User: The target is an XRE family transcriptional regulator from Bacilli, and the binder is a nanobody.

Target sequence: MNKVNLEYIKSERKSRKLSLQEMADLLGFKNASNYYKYESGEYEFSANHIYTISKAFKKSLKNFFVS

Starting design: QVQLVESGGGLVQAGGSLRLSCAVSGRTFFIWSMGWFRQAPGKEREFVATINLVEDRTLYADSVKGRFTISRDTAKNMVFLQMNSLKIEDTALYYCAVLRGLPYSIRGIFSKIDYWGQGTQVTVSS

This is the structural model for those sequences.
């Protein structure tokens, strides 16, 4: 079973200088605090969330999972 | 911190074509969607087209479907509006805009706008 690679998402967001609010906007979350619950691991990203992030970061889907 | 500069407007006869360009500069990392809007004299600003820069999904106002095409060039940070079969009713000041998120419909689209350009005039004559 593959788990979402949260450290990869966080690292790629930071390297792109994207704010938590800008990620919330991408995924349709109300605010930065709501998004942060997913990036911190409190809530689980959906498959649709991961697909959208992969397209926005222009990285293949496999990068977003721990193997 | 974002600047939008439209170009390509002008005077054109009905049935003709124009291509508008929008150059985007400044901090662009967060730009997920862009669009074109227009305002004719004495009218409210109206939606023309959007492009989702994540999936290249497009939306068009019914009045321009089949005649206008929105597109982008990622390498040059530019968005375009190809306008064909122009009508007198297309006369307006055309604005480029940056939109928050990935809108799926025209509903509420003005509330999604982060930045406006200064506009470029398109005048269609008979």
């Amino acid at each position: 079973m593959n788990k979402v690679n949260l450290e990869y998402i966080k690292s790629e967001r930071k390297s792109r200088k994207l704010s938590l609010q800008e990620m919330a906007d991408l995924l349709g979350f109300k605010n930065a605090s709501n998004y942060y619950k997913y990036e911190s691991g409190e809530y689980e990203f959906s498959a649709n969330h991961i697909y959208t992030i992969s397209k926005a970061f222009k990285k293949s889907l496999k990068n977003f999972f721990v193997s | 911190q974002v600047q939008l500069v439209e170009s390509g407007g002008g005077l054109v006869q009905a049935g003709g074509s124009l291509r508008l360009s929008c150059a985007v500069s400044g901090r662009t990392f967060f730009i997920w969607s862009m669009g074109w809007f227009r305002q004719a004299p004495g009218k409210e600003r109206e939606f023309v087209a959007t492009i989702n820069l994540v999936e290249d999904r497009t939306l068009y106002a019914d009045s321009v479907k089949g005649r206008f095409t929105i597109s982008r060039d990622t390498a040059k940070n530019m968005v375009f509006l190809q306008m064909n079969s122009l009508k007198i009713e297309d006369t307006a000041l055309y604005y480029c805009a940056v939109l928050r998120g990935l809108p799926y419909s025209i509903r509420g689209i003005f509330s999604k706008i982060d930045y406006w350009g200064q506009g470029t005039q398109v005048t269609v004559s008979s």

How does this design sit on the target?

Reply: All three binding loops take part. Numbering each chain sequentially, binder Trp32 in CDR1 lies against target Leu18, Asp25, Leu26 and Ala56 and hydrogen-bonds to the backbone of Glu22. Binder Arg27 forms a salt bridge with that glutamate and a hydrogen bond to the backbone of target Lys17. Binder Phe30 also rests on Glu22. Val54 in CDR2 meets target Lys55 and Ala56, and Leu102 in CDR3 meets target Leu26. The site is mostly helical. Nothing here has been made or tested, so structures and outcomes alike are predictions.

User: How does the pair of binder replacements Glu55Phe and Asp114Lys look for binding?

Reply: Promising: predicted binding improves. Binder Glu55 has no lasting contact, whereas Phe55 lies against target Tyr51, Thr52 and Lys55, whose ring, methyl group and hydrocarbon stem suit an aromatic neighbour. Binder Lys114 only grazes target Glu22. The contacts point to the phenylalanine, though this step cannot separate the two. Both enter the working design.

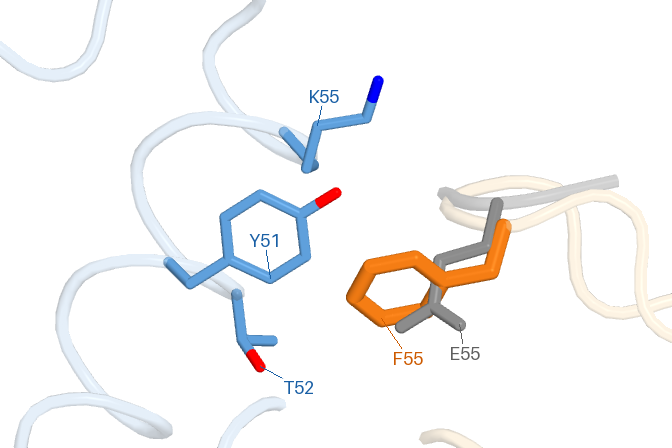
Glu55Phe beside target Tyr51, Thr52 and Lys55, with the old side chain gray, the new one orange and target residues blue. Only one of the repeated predictions is pictured each time, with dashes for its possible hydrogen bonds; the text follows the consensus of the predictions, so the two can differ.

User: Is Trp32Ile enhancing, neutral or detrimental for affinity?

Reply: Detrimental, by prediction. The tryptophan spans target Leu18, Glu22, Leu26 and Ala56, while isoleucine reaches only Leu26. Binder Phe29 and Phe30 pick up contacts with the target leucines, and binder Leu102 loses its own. The rearrangement apparently cannot replace the broad indole ring, so Trp32 stays.

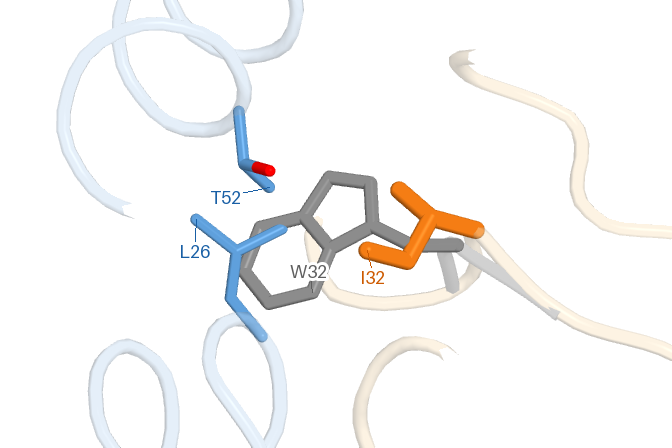
Trp32Ile near target Leu26 and Thr52, with the old binder laid onto the new pose.

User: Does Phe55Asp with Arg100His leave binding unchanged?

Reply: No, computed binding goes down. Aspartate gives up the ring's contacts with target Tyr51, Thr52 and Lys55, while binder position 100 just brushes target Asp25 with either side chain. The lost ring is the likelier cause, and neither replacement is kept.

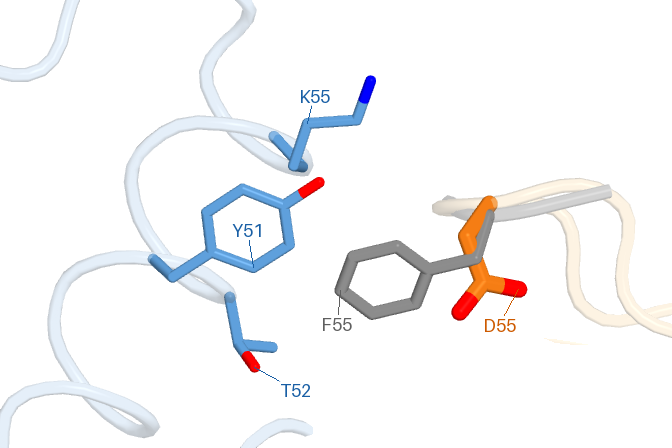
Phe55Asp with target Tyr51, Thr52 and Lys55.

User: Does the Gly101Asp variant retain less affinity than the working design?

Reply: Yes, it is predicted to retain less. This CDR3 glycine lightly touches target Asp25 and Leu26. Aspartate grazes only Asp25, and binder Leu102 comes off Leu26. Like charges may repel here, or the loop may have little room for a side chain.

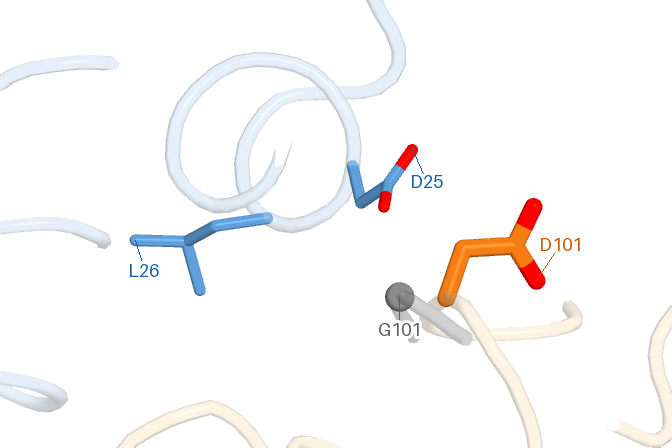
Gly101Asp with target Asp25 and Leu26.

User: Does Phe55Ser reduce how well the binder holds on?

Reply: Yes, the modelled hold is reduced. Serine makes no steady contact where the ring covers target Tyr51, Thr52 and Lys55, and binder Leu102 leaves target Leu26. As a lone replacement, this shows that Phe55 itself matters.

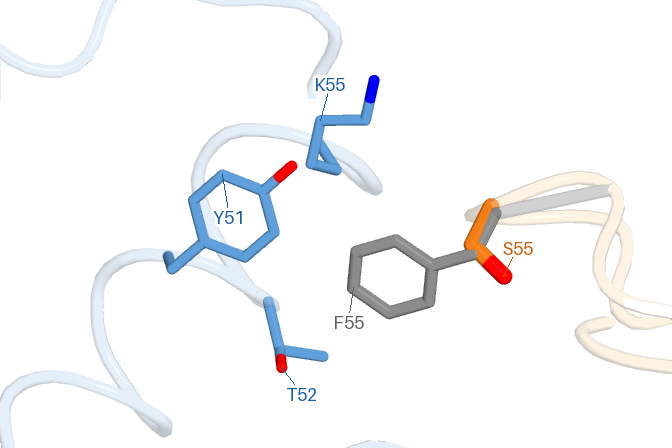
Phe55Ser with target Tyr51, Thr52 and Lys55.

User: With Phe29Tyr and Leu102Trp, would the complex be more or less stable?

Reply: Less stable, in the prediction. Binder Tyr29 settles against target Arg16 and Leu18, which phenylalanine only skims. But binder Trp102 trades leucine's hydrophobic contact with target Leu26 for a glancing touch on Asp25. That loss may outweigh the gain, though the effects are not separated.

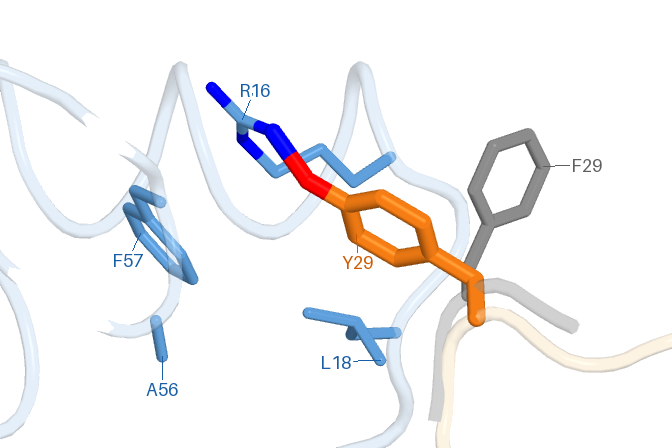
Phe29Tyr with target Arg16, Leu18, Ala56 and Phe57.

User: How does Gly101Lys look for binding?

Reply: Poor; predicted binding deteriorates. Lysine lies against target Asp25 without forming a salt bridge, and binder Leu102 again loses target Leu26. With both charges faring worse than glycine, repulsion alone cannot explain this position.

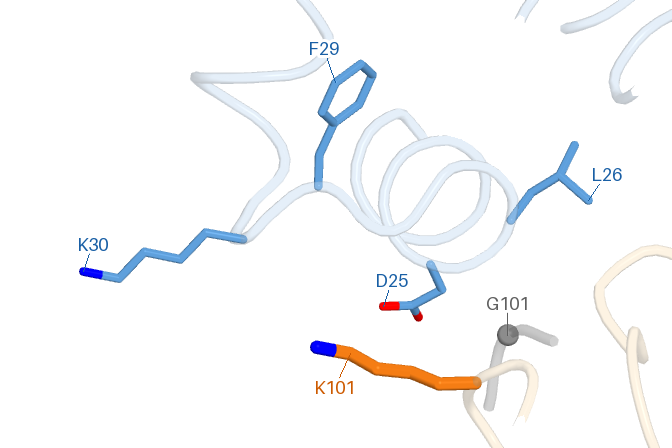
Gly101Lys with target Asp25, Leu26, Phe29 and Lys30.

User: How would you classify the effect of Gly101Tyr on affinity?

Reply: Detrimental, as modelled. Tyrosine rests on target Asp25, and this time binder Leu102 keeps its contact, so the contacts do not explain the decline. Perhaps the loop needs a backbone shape that glycine adopts most easily.

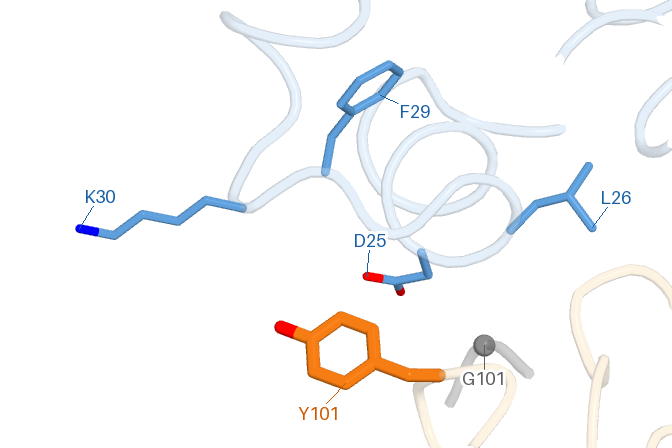
Gly101Tyr with target Asp25, Leu26, Phe29 and Lys30.

User: Does Val54Met leave binding unchanged?

Reply: No, predicted binding goes down. Methionine keeps valine's contacts with target Lys55 and Ala56 and adds Leu26 and Thr52, while binder Lys114 gains a salt bridge to target Glu22. However, binder Phe55 loses Thr52. The longer side chain may compete with its neighbour for the same surface.

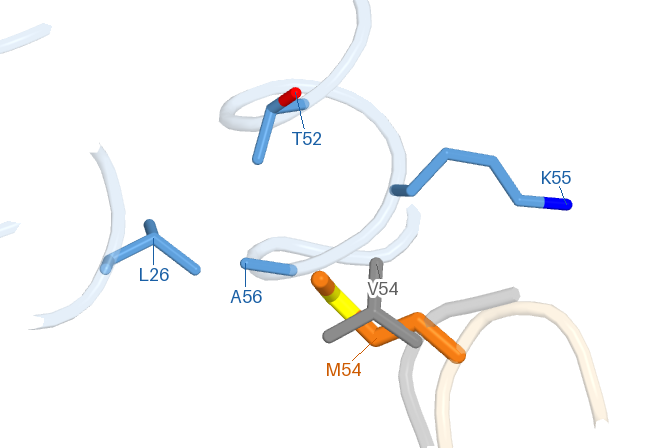
Val54Met with target Leu26, Thr52, Lys55 and Ala56.

User: Does a variant with Phe55Gly and Lys114Asp retain less affinity?

Reply: Yes, far less is predicted. It removes the ring from target Tyr51, Thr52 and Lys55 and restores an acid where lysine skims target Glu22. The variant cannot be placed reliably on the target, so its contacts are unknown, and either replacement could contribute.

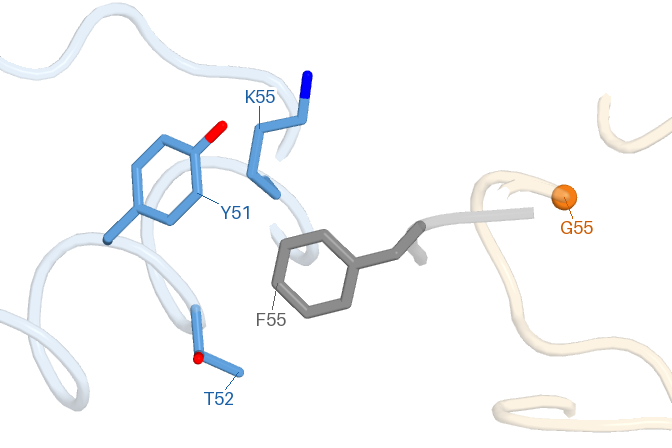
Phe55Gly laid onto the earlier design's pose, with target Tyr51, Thr52 and Lys55.

User: Does Asn52Asp reduce the binder's hold?

Reply: No, the predicted hold becomes firmer. Neither residue at this CDR2 position touches the target steadily, although binder Trp32 regains target Asp25. That contact also appears in weaker variants, so it is not a sufficient explanation. An effect on loop shape or overall charge is possible. Asp52 joins Phe55 and Lys114 in the working design.

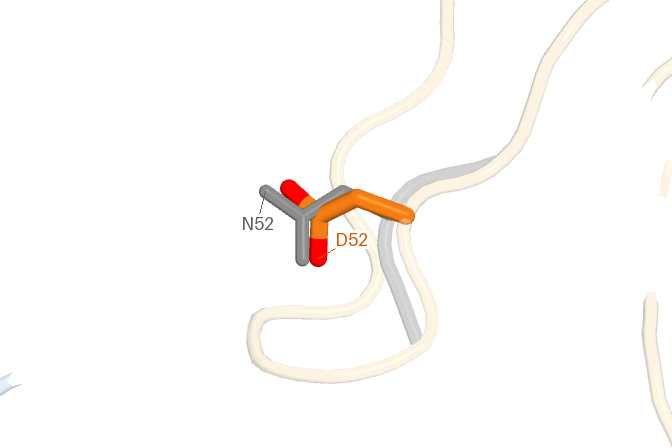
Asn52Asp, with no target residue close enough to be drawn.

User: Would Phe29Gly make the complex more or less stable?

Reply: About equally stable, as computed. The ring only skims target Arg16 and Leu18, and glycine grazes Glu22. Binder Phe30 takes up the first two and makes a backbone hydrogen bond to Glu22, while binder Arg27 loses its salt bridge and hydrogen bond. Gains and losses seem to cancel, and Phe29 stays.

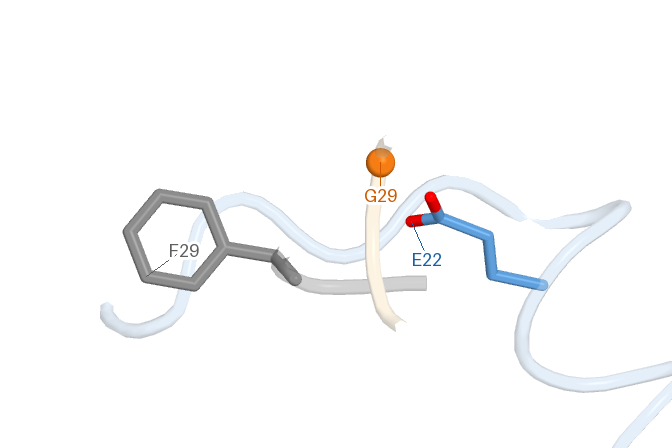
Phe29Gly near target Glu22, with the old binder laid onto the new pose.

User: How does Phe55Asp look on its own?

Reply: Very poor; predicted binding deteriorates sharply. Aspartate hardly reaches target Tyr51 and Lys55 and loses Thr52. An acid might seem a natural partner for that lysine, but this patch appears to reward nonpolar coverage more than an opposite charge.

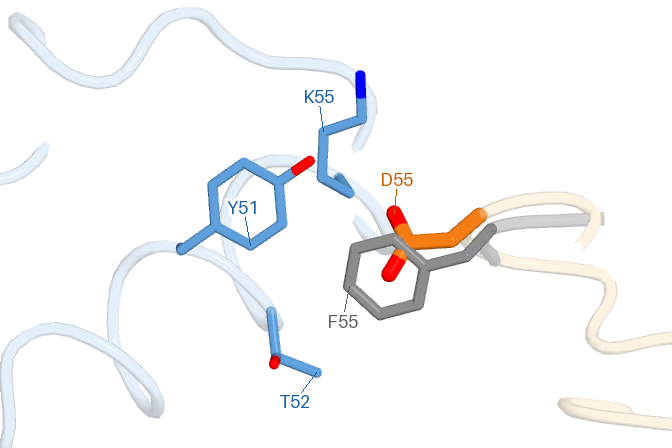
Phe55Asp beside target Tyr51, Thr52 and Lys55.

User: Is Val54Trp enhancing, neutral or detrimental?

Reply: Strongly detrimental to predicted affinity. Valine fits against target Lys55 and Ala56, whereas the tryptophan variant has no trustworthy bound arrangement. Taken with methionine, this suggests that binder position 54 has little room for extra bulk.

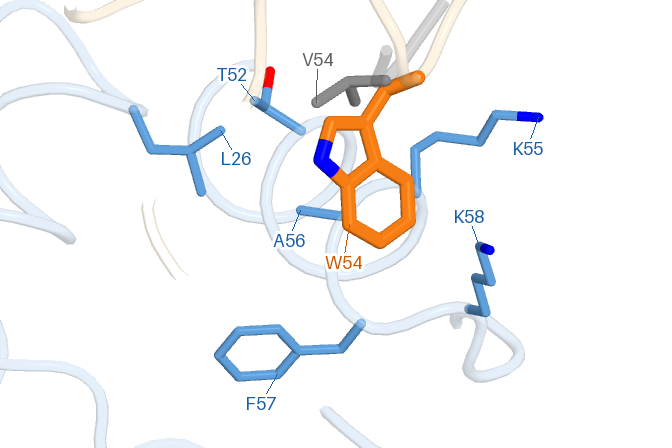
Val54Trp laid onto the earlier design's pose, with target residues including Leu26, Thr52, Lys55 and Ala56.

User: Does Phe55Tyr leave binding unchanged?

Reply: Yes, predicted binding is about the same. Tyrosine covers target Tyr51, Thr52 and Lys55 as phenylalanine does and adds a hydrogen bond to Thr52. That bond may only repay the cost of taking a hydroxyl out of water. The working design keeps Phe55.

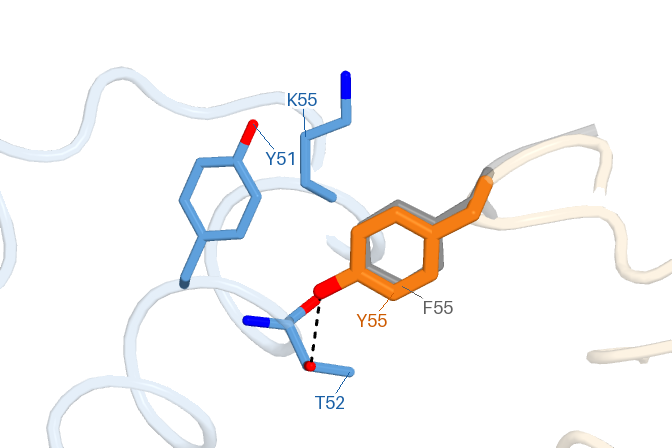
Phe55Tyr with target Tyr51, Thr52 and Lys55.

User: Does the Phe30Gly variant retain less affinity than the working design?

Reply: No, it is predicted to hold more. Phenylalanine rests on target Glu22, a charged partner for a nonpolar ring. Glycine only brushes target Leu18 and Glu22, and binder Trp32 now lies against that glutamate. Removing the ring may let CDR1 seat its tryptophan better. Gly30 is carried forward.

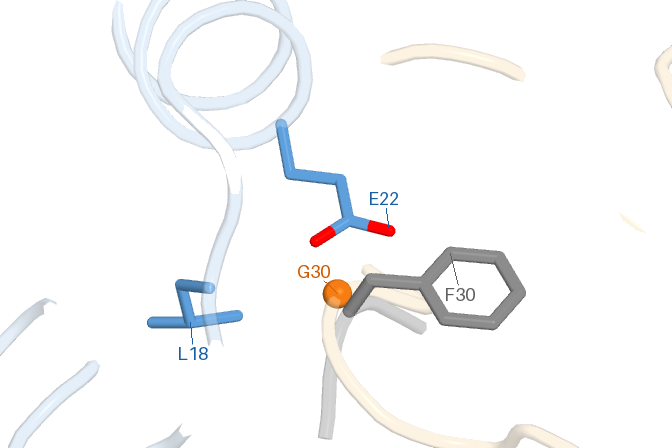
Phe30Gly with target Leu18 and Glu22.

User: Do Phe29Gln and Lys114Asn together reduce the hold?

Reply: No, the modelled hold is essentially unaffected. Binder Phe29 now rests on target Lys17, and glutamine exchanges that for light touches on Arg16, Lys17, Leu18 and Glu22. Binder position 114 has no steady contact either way. Both positions seem tolerant, and neither replacement is adopted.

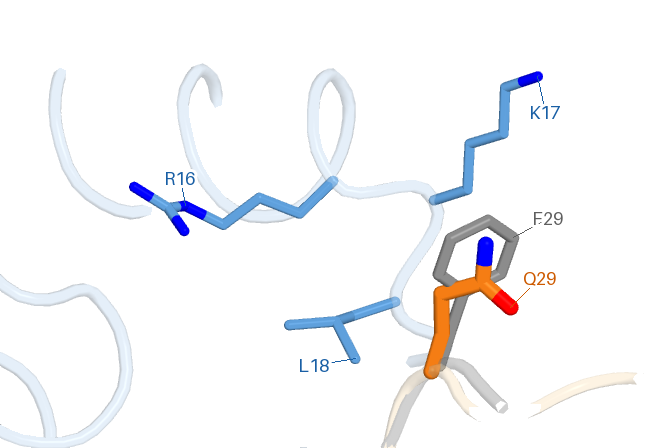
Phe29Gln with target Arg16, Lys17 and Leu18.

User: If Phe55Ile goes in, is the complex more or less stable?

Reply: Less stable, by prediction. Isoleucine keeps the contact with target Lys55 but loses Tyr51 and Thr52. Being hydrophobic is apparently not enough without the reach and flat face of a ring.

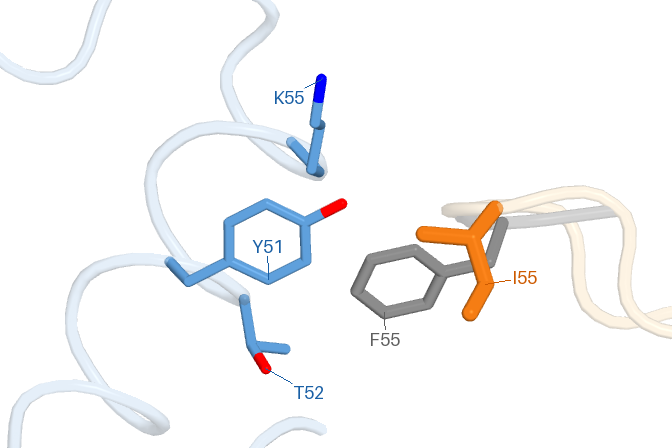
Phe55Ile with target Tyr51, Thr52 and Lys55.

User: How does Gly101Leu look for binding?

Reply: Very poor; computed binding falls steeply. Leucine presses on target Asp25, which glycine only grazes. Covering a carboxylate with a nonpolar group can be costly, but acidic, basic and aromatic residues also lose here, suggesting a need for glycine's small size or flexibility.

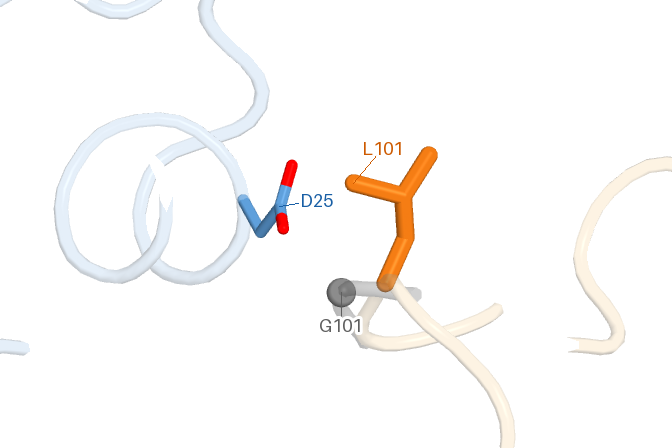
Gly101Leu with target Asp25.

User: Which design comes out best overall?

Reply: The one carrying Phe30Gly, Asn52Asp, Glu55Phe and Asp114Lys. It is predicted to bind far better than the starting design, with a confidently modelled interface.

Its sequence is: QVQLVESGGGLVQAGGSLRLSCAVSGRTFGIWSMGWFRQAPGKEREFVATIDLVFDRTLYADSVKGRFTISRDTAKNMVFLQMNSLKIEDTALYYCAVLRGLPYSIRGIFSKIKYWGQGTQVTVSS

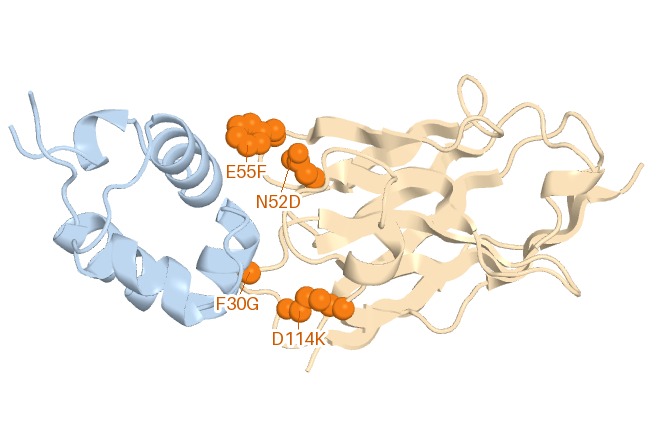
The whole final complex, with the target pale blue, the binder pale orange and the side chains that differ from the start as orange spheres.

User: What does this target want from a binder?

Reply: The predictions favor two aromatic anchors. One is binder Trp32, spread over target Leu18, Glu22, Asp25, Leu26 and Ala56. The other is phenylalanine or tyrosine at binder position 55, covering target Tyr51, Thr52 and Lys55. Compact hydrophobic residues support them, with binder Val54 on target Lys55 and Ala56 and binder Leu102 on target Leu26. In the best design, binder Arg27 also pairs with target Glu22, and binder Arg100 rests on target Asp25.

Within the binder, the predictions also favor glycine at 30 and 101 and, for unclear reasons, aspartate at 52, while 29 and 114 appear more forgiving. They argue against shrinking Trp32, removing the ring at 55, enlarging Val54 or adding a side chain at 101, even when the larger residue makes new contacts.